# Mutations in a minibinder against Immunity protein 50

The target was Immunity protein 50 from Flavobacteriales.

Target sequence: MRMKFVDLFEHAIKLGFKTIPVEEQYYKMTFETNDSLNIEISFPNDTIDEDLGDNVNIDWDYRIKNKENVEIHREWFDYYSGNAKTKIENMQSDIFIYINNFANSKFKIIQRSALSLFGVKFFKYKELIFE

Starting binder sequence: ERSRIDANSWPVPVRDAAGRPRLLVLTAITIDRDDDGRVTRRRSWALVDADGRDTEVSLDEAIAALLRR

Predicted structure:
């Protein structure tokens, strides 16, 4: 577990992410893409006790802001299966994938409609997909 | 993997089952991605009254409210 945190941070810095230690409960990493989007990733720090079993809530999120610092998209992730160690490992694996795709511009933001009735599209929202 | 997108769409004026004016709001999209790359999306809906109180509703009620307009 400790070695995976080090590997994640080292890899993120190599990709060009800036890391900001948050004094409370979360680490934060940021990245500006070639298209002037600001990516912010927040995830739990090392204070989570791996021995707590299934009762630990583990989540993380990313946010995408435009050059005016307006949030245009956010997605957050919850882990419900396994013990705390498994949840942390799955989170770290997912973050590793996301930072690679963000830093290498292997993603796009698309617009979807949440409801269509008689050819009329309602409730448009943004979703990030990997390329 | 399970994730959630907080929806930021414009609310739609509708009527509830009692005929009262409400705002229909998409509150969230829940995304499940399995190891095979299959993706499913679940939408969460609410009706909001004039006081700003919301009540979760099913997809069927959201559709019914839109059709009552």
């Amino acid at each position: 577990m400790r070695m995976k945190f080090v590997d994640l941070f080292e890899h993120a810095i190599k990709l060009g992410f800036k890391t900001i230690p948050v004094e409370e409960q979360y680490y934060k990493m940021t990245f500006e893409t070639n298209d002037s989007l600001n990516i912010e990733i927040s995830f739990p720090n090392d204070t989570i006790d791996e021995d707590l079993g299934d009762n630990v809530n583990i989540d993380w999120d990313y946010r995408i802001k435009n050059k005016e610092n307006v949030e245009i998209h956010r997605e957050w992730f919850d882990y419900y299966s396994g013990n705390a160690k498994t949840k942390i490992e799955n989170m770290q694996s997912d973050i590793f994938i996301y930072i690679n795709n963000f830093a290498n511009s292997k993603f796009k933001i698309i617009q979807r409609s949440a409801l269509s009735l008689f050819g009329v599209k309602f409730f448009k929202y943004k979703e990030l997909i990997f390329e | 993997e399970r994730s959630r997108i907080d929806a930021n769409s414009w609310p739609v004026p509708v009527r509830d089952a009692a005929g009262r004016p409400r705002l229909l709001v998409l509150t969230a999209i829940t995304i499940d991605r399995d190891d095979d790359g299959r993706v499913t999306r679940r939408r969460s809906w609410a009706l909001v009254d004039a006081d700003g109180r919301d009540t979760e509703v099913s997809l069927d009620e959201a559709i019914a409210a839109l059709l009552r307009r």

All structures and effects on binding described here were predicted by computer, and none was measured in a laboratory.

1. The first candidate carried R33W, in the binder's third strand, and the mutation was expected to hurt binding relative to the starting design. R33 had formed a salt bridge with the target's E75. Tryptophan is bulky and cannot pair with a negative charge as arginine does, which may explain the result, although this candidate could not be placed reliably on the target. The starting design remained the best design so far.

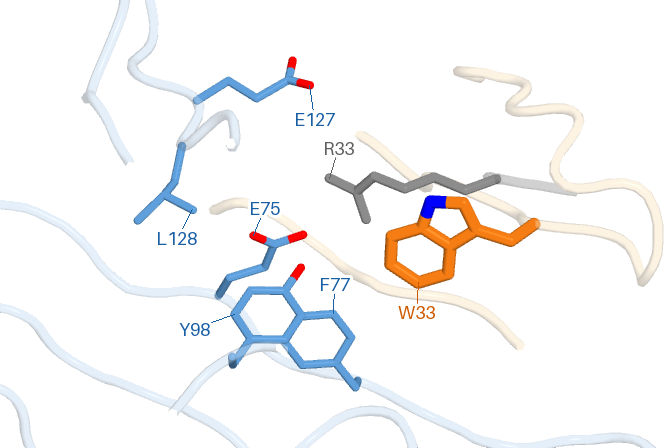
R33W is shown with the old side chain in gray, the new one in orange, and target residues, including E75, F77 and Y98, in blue. The close-ups each come from a single predicted structure, whose polar contacts are dashed; the text goes by what most predictions agree on, which may be fewer bonds.

2. I5M, in the binder's first strand, was also expected to hurt. I5 had rested against the target's H73, E75, Y125 and E127, and with methionine the modelled complex became uncertain. Both side chains are hydrophobic, so shape may have mattered: isoleucine branches near the backbone and suits a strand, whereas methionine is longer and more flexible. I5 was kept.

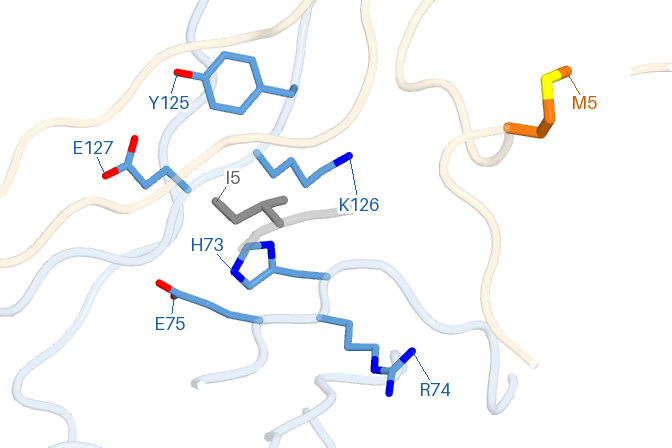
I5M is laid onto the earlier design's pose, near target residues H73, E75, Y125 and E127.

3. Together, I31Y+L66R were expected to hurt binding badly. I31, in the binder's third strand, had touched the target's E127, while L66, in the binder's helix, had lain against the target's L117. One mutation added a large ring and the other put a charge into a hydrophobic contact. Either could have been responsible, and no dependable structure was available to separate them. Neither was carried forward.

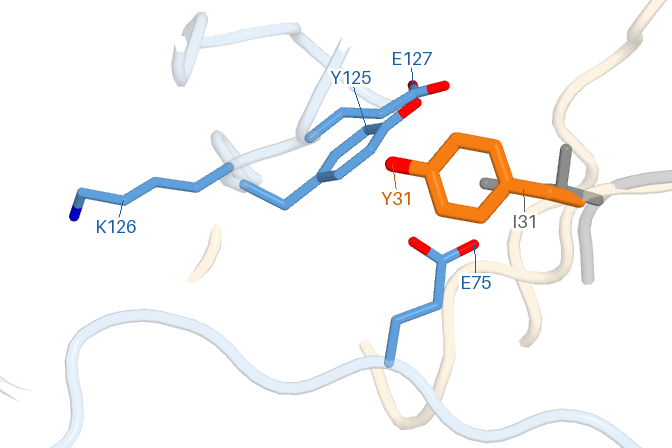
I31Y is overlaid on the earlier design's pose, beside target residues E75, Y125, K126 and E127.

4. W45F, in the binder's fourth strand, was expected to help, and this candidate became the best design so far. Tryptophan had contacted the target's A114, L115 and F123. Phenylalanine retained only the contact with F123, while the binder's L66 gained one with the target's F122. The smaller ring may have let the nearby hydrophobic surfaces settle together more comfortably. How many residues a side chain touches is therefore an incomplete guide to how well it fits.

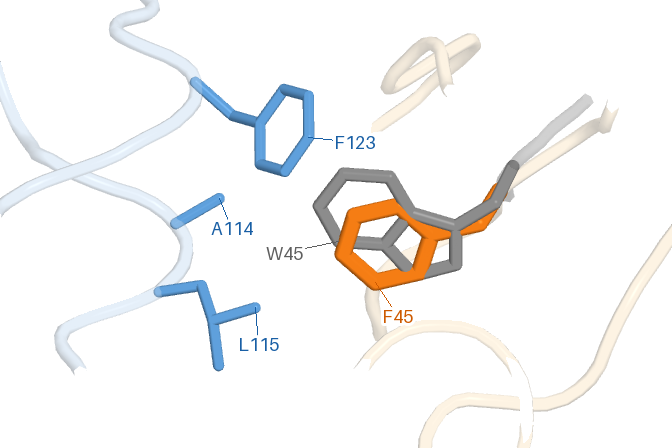
W45F is shown with target residues A114, L115 and F123.

5. Added to the W45F design, D6R was expected to hurt severely. D6, in the binder's first strand, had made a salt bridge with the target's R74. The arginine instead paired with the target's E75, leaned on Y125 and hydrogen-bonded to the backbone of K126, and the binder's L66 also reached the target's L115. These gains do not explain the outcome. Possibly the original pairing was worth more, or a positive charge was unwelcome so near R74. D6 stayed.

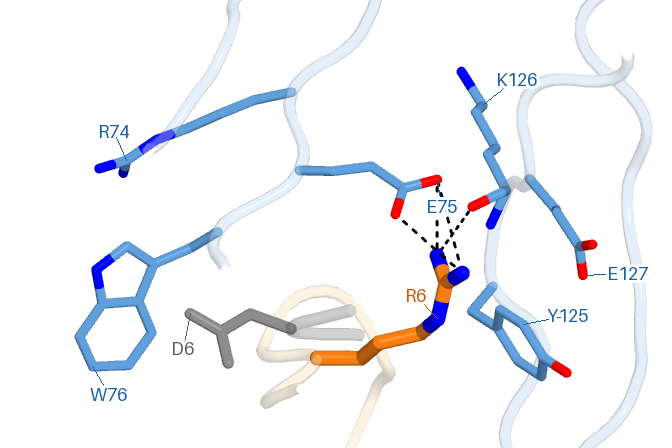
D6R appears among target residues R74, E75, Y125 and K126.

6. I5K was expected to hurt greatly as well, and was set aside. The isoleucine's contacts with the target's H73, E75 and E127 gave way to a lysine contact with the target's W76. The disturbance spread: the binder's S3 no longer rested on the target's E75, and the binder's R33 lost its salt bridge to that residue. Nearby acids might make lysine look attractive, but this result and I5M both suggested that the site preferred a compact, branched side chain.

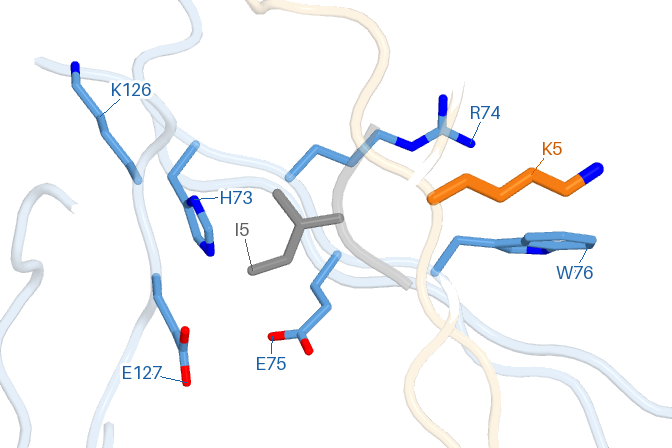
I5K is shown near target residues H73, E75, W76 and E127.

7. The combination R4M+L66Q was expected to hurt by a wide margin. In the binder's first strand, R4 had lain against the target's W76 and shared a backbone hydrogen bond with it, while the binder's L66 had met the target's L117 and F122. The candidate gave no trustworthy binding arrangement. Methionine can still make backbone hydrogen bonds, and polar glutamine seems a poor match for a hydrophobic patch, but neither mutation was tested alone. Both were dropped.

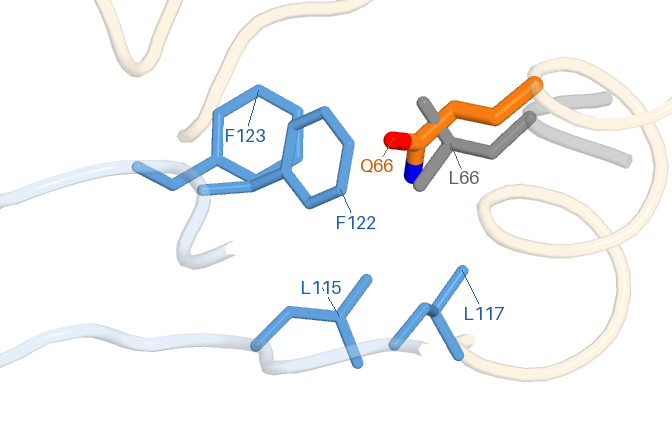
L66Q is placed on the earlier design's pose, with target residues L115, L117, F122 and F123.

8. V12D, in the binder's second strand, was expected to hurt markedly. Valine had sat against the rings of the target's F122 and F123, and with aspartate the binder's position was unresolved. Removing a charged group from water is costly unless a polar partner compensates, and phenylalanine rings offer little in return. That was a plausible cause here, and V12 was retained.

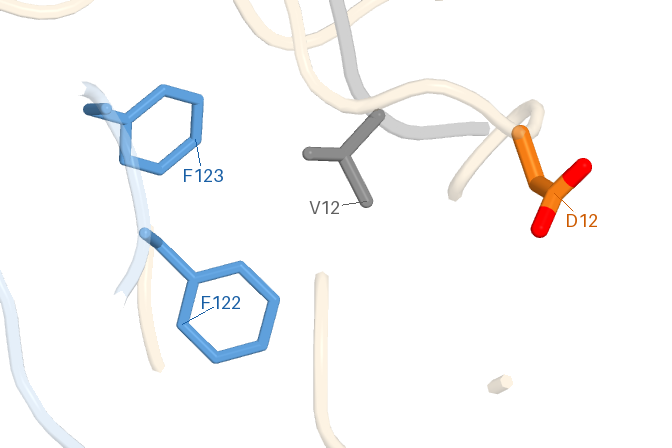
V12D is superimposed on the earlier design's pose, next to target residues F122 and F123.

9. The next candidate carried E1I+L24Y, a pair expected to hurt substantially. E1, at the start of the binder's first strand, had touched the target's F77 while lying near the similarly charged D94. L24, in the binder's third strand, had contacted the target's F123. Isoleucine would remove the charge repulsion but might fit poorly, and tyrosine might crowd F123. The modelled complex was too uncertain to assign a cause, and the W45F design remained the best design so far.

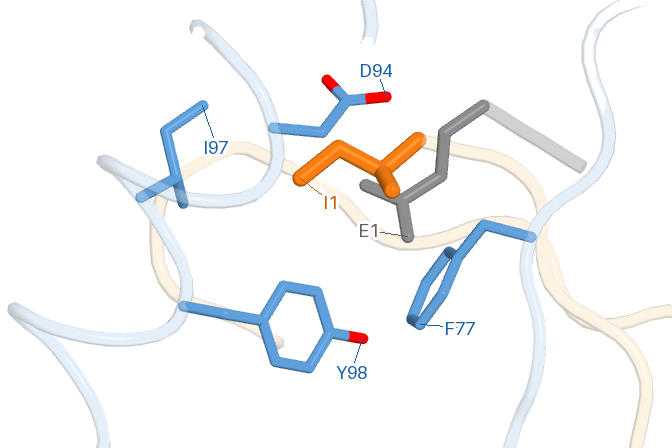
E1I is shown with target residues F77, D94, I97 and Y98.

10. I29Y, in the binder's third strand, was expected to hurt a great deal. Isoleucine had rested on the target's Y125; tyrosine kept that contact, added a hydrogen bond to it and reached the target's A114. Elsewhere, the binder's E1 met the target's Y79, the binder's F45 and L66 met the target's L115, and the binder's R41 was no longer close to the target's like-charged R112. However, the binder's I5 lost the target's H73. These mostly favorable-looking changes did not explain the outcome, though the larger ring may have shifted the overall fit. I29 was kept.

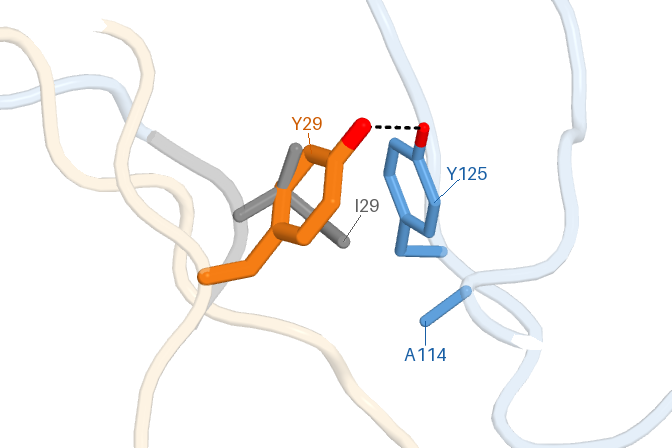
I29Y appears beside target residues A114 and Y125.

11. R43P, in the binder's fourth strand, was expected to help, and it joined W45F in the best design so far. Arginine had pressed against the target's A114 and hydrogen-bonded to its backbone, whereas proline only grazed that residue. The contacts alone offered no reason for the gain. Proline often disrupts strands, but here it may have steadied the local backbone or usefully removed a positive charge.

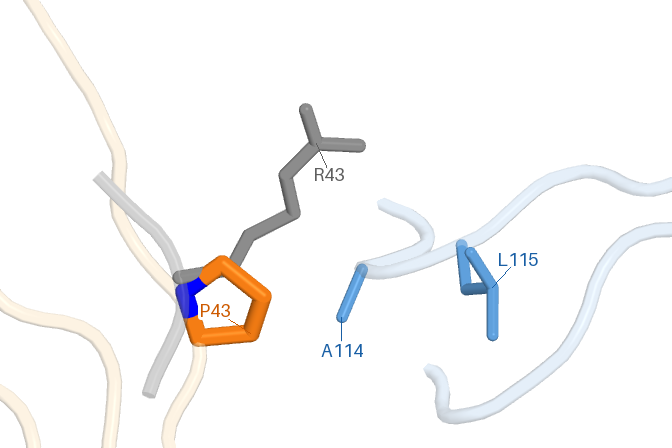
R43P is shown with target residues A114 and L115.

12. R4Y was expected neither to help nor to hurt appreciably, so it was not adopted. Tyrosine preserved both the backbone hydrogen bond and the close contact with the target's W76, touched the target's D78, and hydrogen-bonded to D78 and Y80. The binder's D6 also drew against the target's R74 and formed a backbone hydrogen bond with it. In exchange, the binder's R2 lost its backbone bond to D78 and its contact with Y80. Gains and losses along the first strand may simply have cancelled.

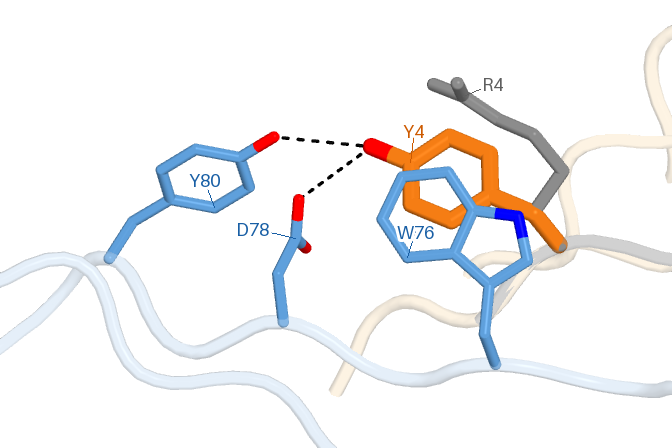
R4Y is shown alongside target residues W76, D78 and Y80.

13. The pair E1M+W10E was expected to help, and both mutations entered the best design so far. Methionine kept the glutamate's contact with the target's F77 and lay against the target's D94 without a competing negative charge. Binder position 10, in a loop, only brushed the target's F123 before and after. The binder also gained a salt bridge from R2 to the target's D78, and contacts from I31 to the target's E127 and from R69 to the target's F122. Relief of repulsion at D94 is an appealing explanation, but neither mutation was isolated, so the credit belonged to the pair.

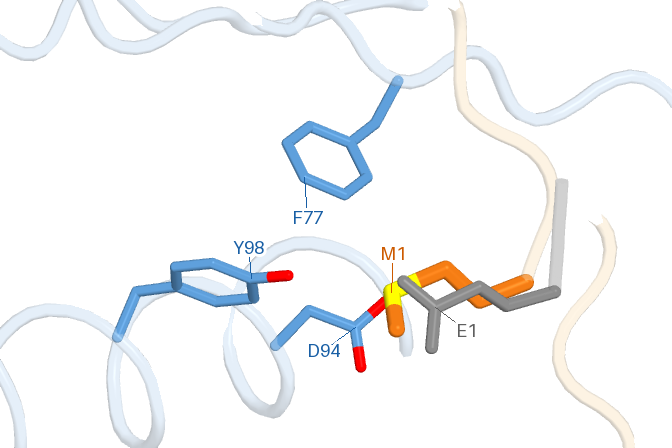
E1M appears with target residues F77, D94 and Y98.

14. R41T, in the binder's fourth strand, was expected to hurt. Arginine had lain against the target's R112, despite their shared positive charge, and formed a salt bridge with the target's E127. Threonine made no lasting contact with the target, and the binder's I31 lost touch with E127 too. The long arginine apparently contributed more than its repulsion cost, and it was retained.

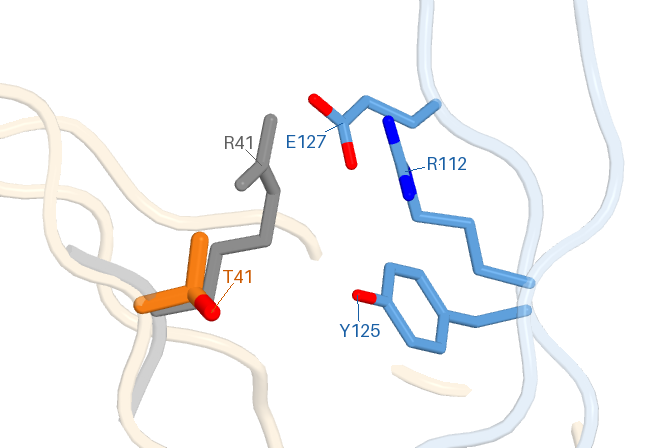
R41T is shown near target residues R112, Y125 and E127.

15. With L59F, in the binder's helix, binding was expected to stay about the same. Leucine had scarcely reached the target's L115, and the larger phenylalanine made fuller contact. Meanwhile, the target's L117 changed partners from the binder's L66 to its L67. This looked like a rearrangement of hydrophobic contacts with little net benefit, and the best design so far was unchanged.

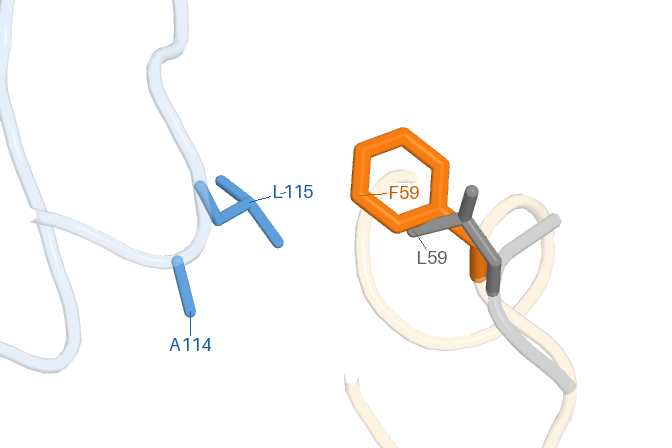
L59F appears next to target residues A114 and L115.

16. I29Y+I63M was expected to hurt heavily and was not kept. Tyrosine at binder position 29 touched the target's Y125, as isoleucine had. In the binder's helix, I63 had contacted the target's L115 and L117, but methionine held only L115. The binder's M1 and V12 gained contacts with the target's Y79 and F122, respectively, and its R4 formed a salt bridge with the target's D78. Against that, the binder's I5 lost the target's H73 and E127, and its D6 lost the salt bridge to the target's R74. I29Y alone had been very unfavorable in an earlier design, making it the likelier cause, while the effect of I63M remained unknown.

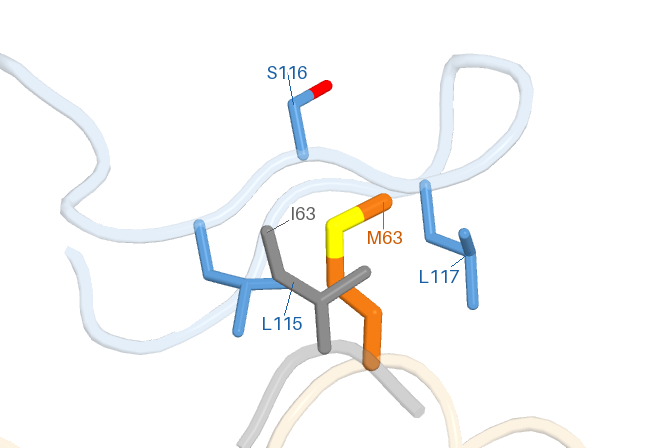
I63M is shown with the old binder laid onto the new pose, beside target residues L115, S116 and L117.

The best design overall was candidate 13, which carried E1M+W10E+R43P+W45F. Together these mutations were expected to help greatly relative to the start, and the interface was predicted with confidence.

Final binder sequence: MRSRIDANSEPVPVRDAAGRPRLLVLTAITIDRDDDGRVTRRPSFALVDADGRDTEVSLDEAIAALLRR

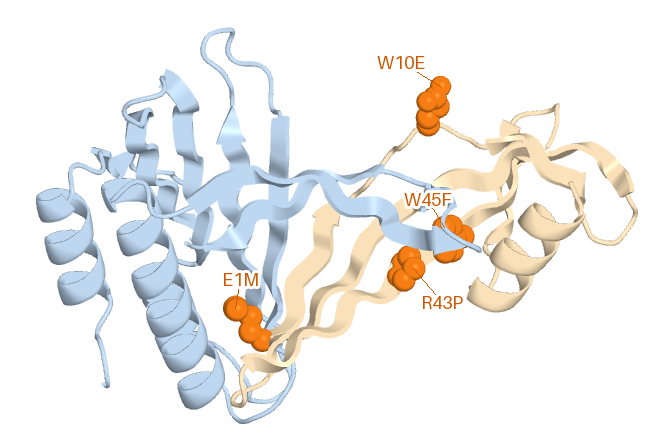
The whole final complex is shown with the target in pale blue, the binder in pale orange, and the side chains that differ from the start as orange spheres.

The predictions favored a binder whose first strand ran along the target's strand from H73 to D78, with backbone hydrogen bonds from binder positions 2 and 4 to the target's D78 and W76. Binder position 4 accepted arginine or tyrosine, whereas position 5 did best with compact, branched isoleucine. Uncharged methionine at binder position 1, beside the target's F77 and D94, was favored in combination with W10E. Around this strand, the preferred design matched charges, pairing the binder's R2, D6, R33 and R41 with the target's D78, R74, E75 and E127, respectively.

The predictions also favored moderately sized hydrophobic side chains over the target's A114, L115, L117, F122, F123 and Y125. The binder's V12, L24, L26, I29, F45, I63 and L66 covered this surface, with phenylalanine preferred to tryptophan at position 45 and proline to arginine at nearby position 43. The changes to avoid in the binder were a charge at position 5 or 12, tyrosine at position 29, and loss of the salt bridges made by D6, R33 or R41. Polar replacements for L66 also looked unfavorable, although they were tried only alongside other mutations. Throughout, added contacts alone were a poor guide to stronger predicted binding.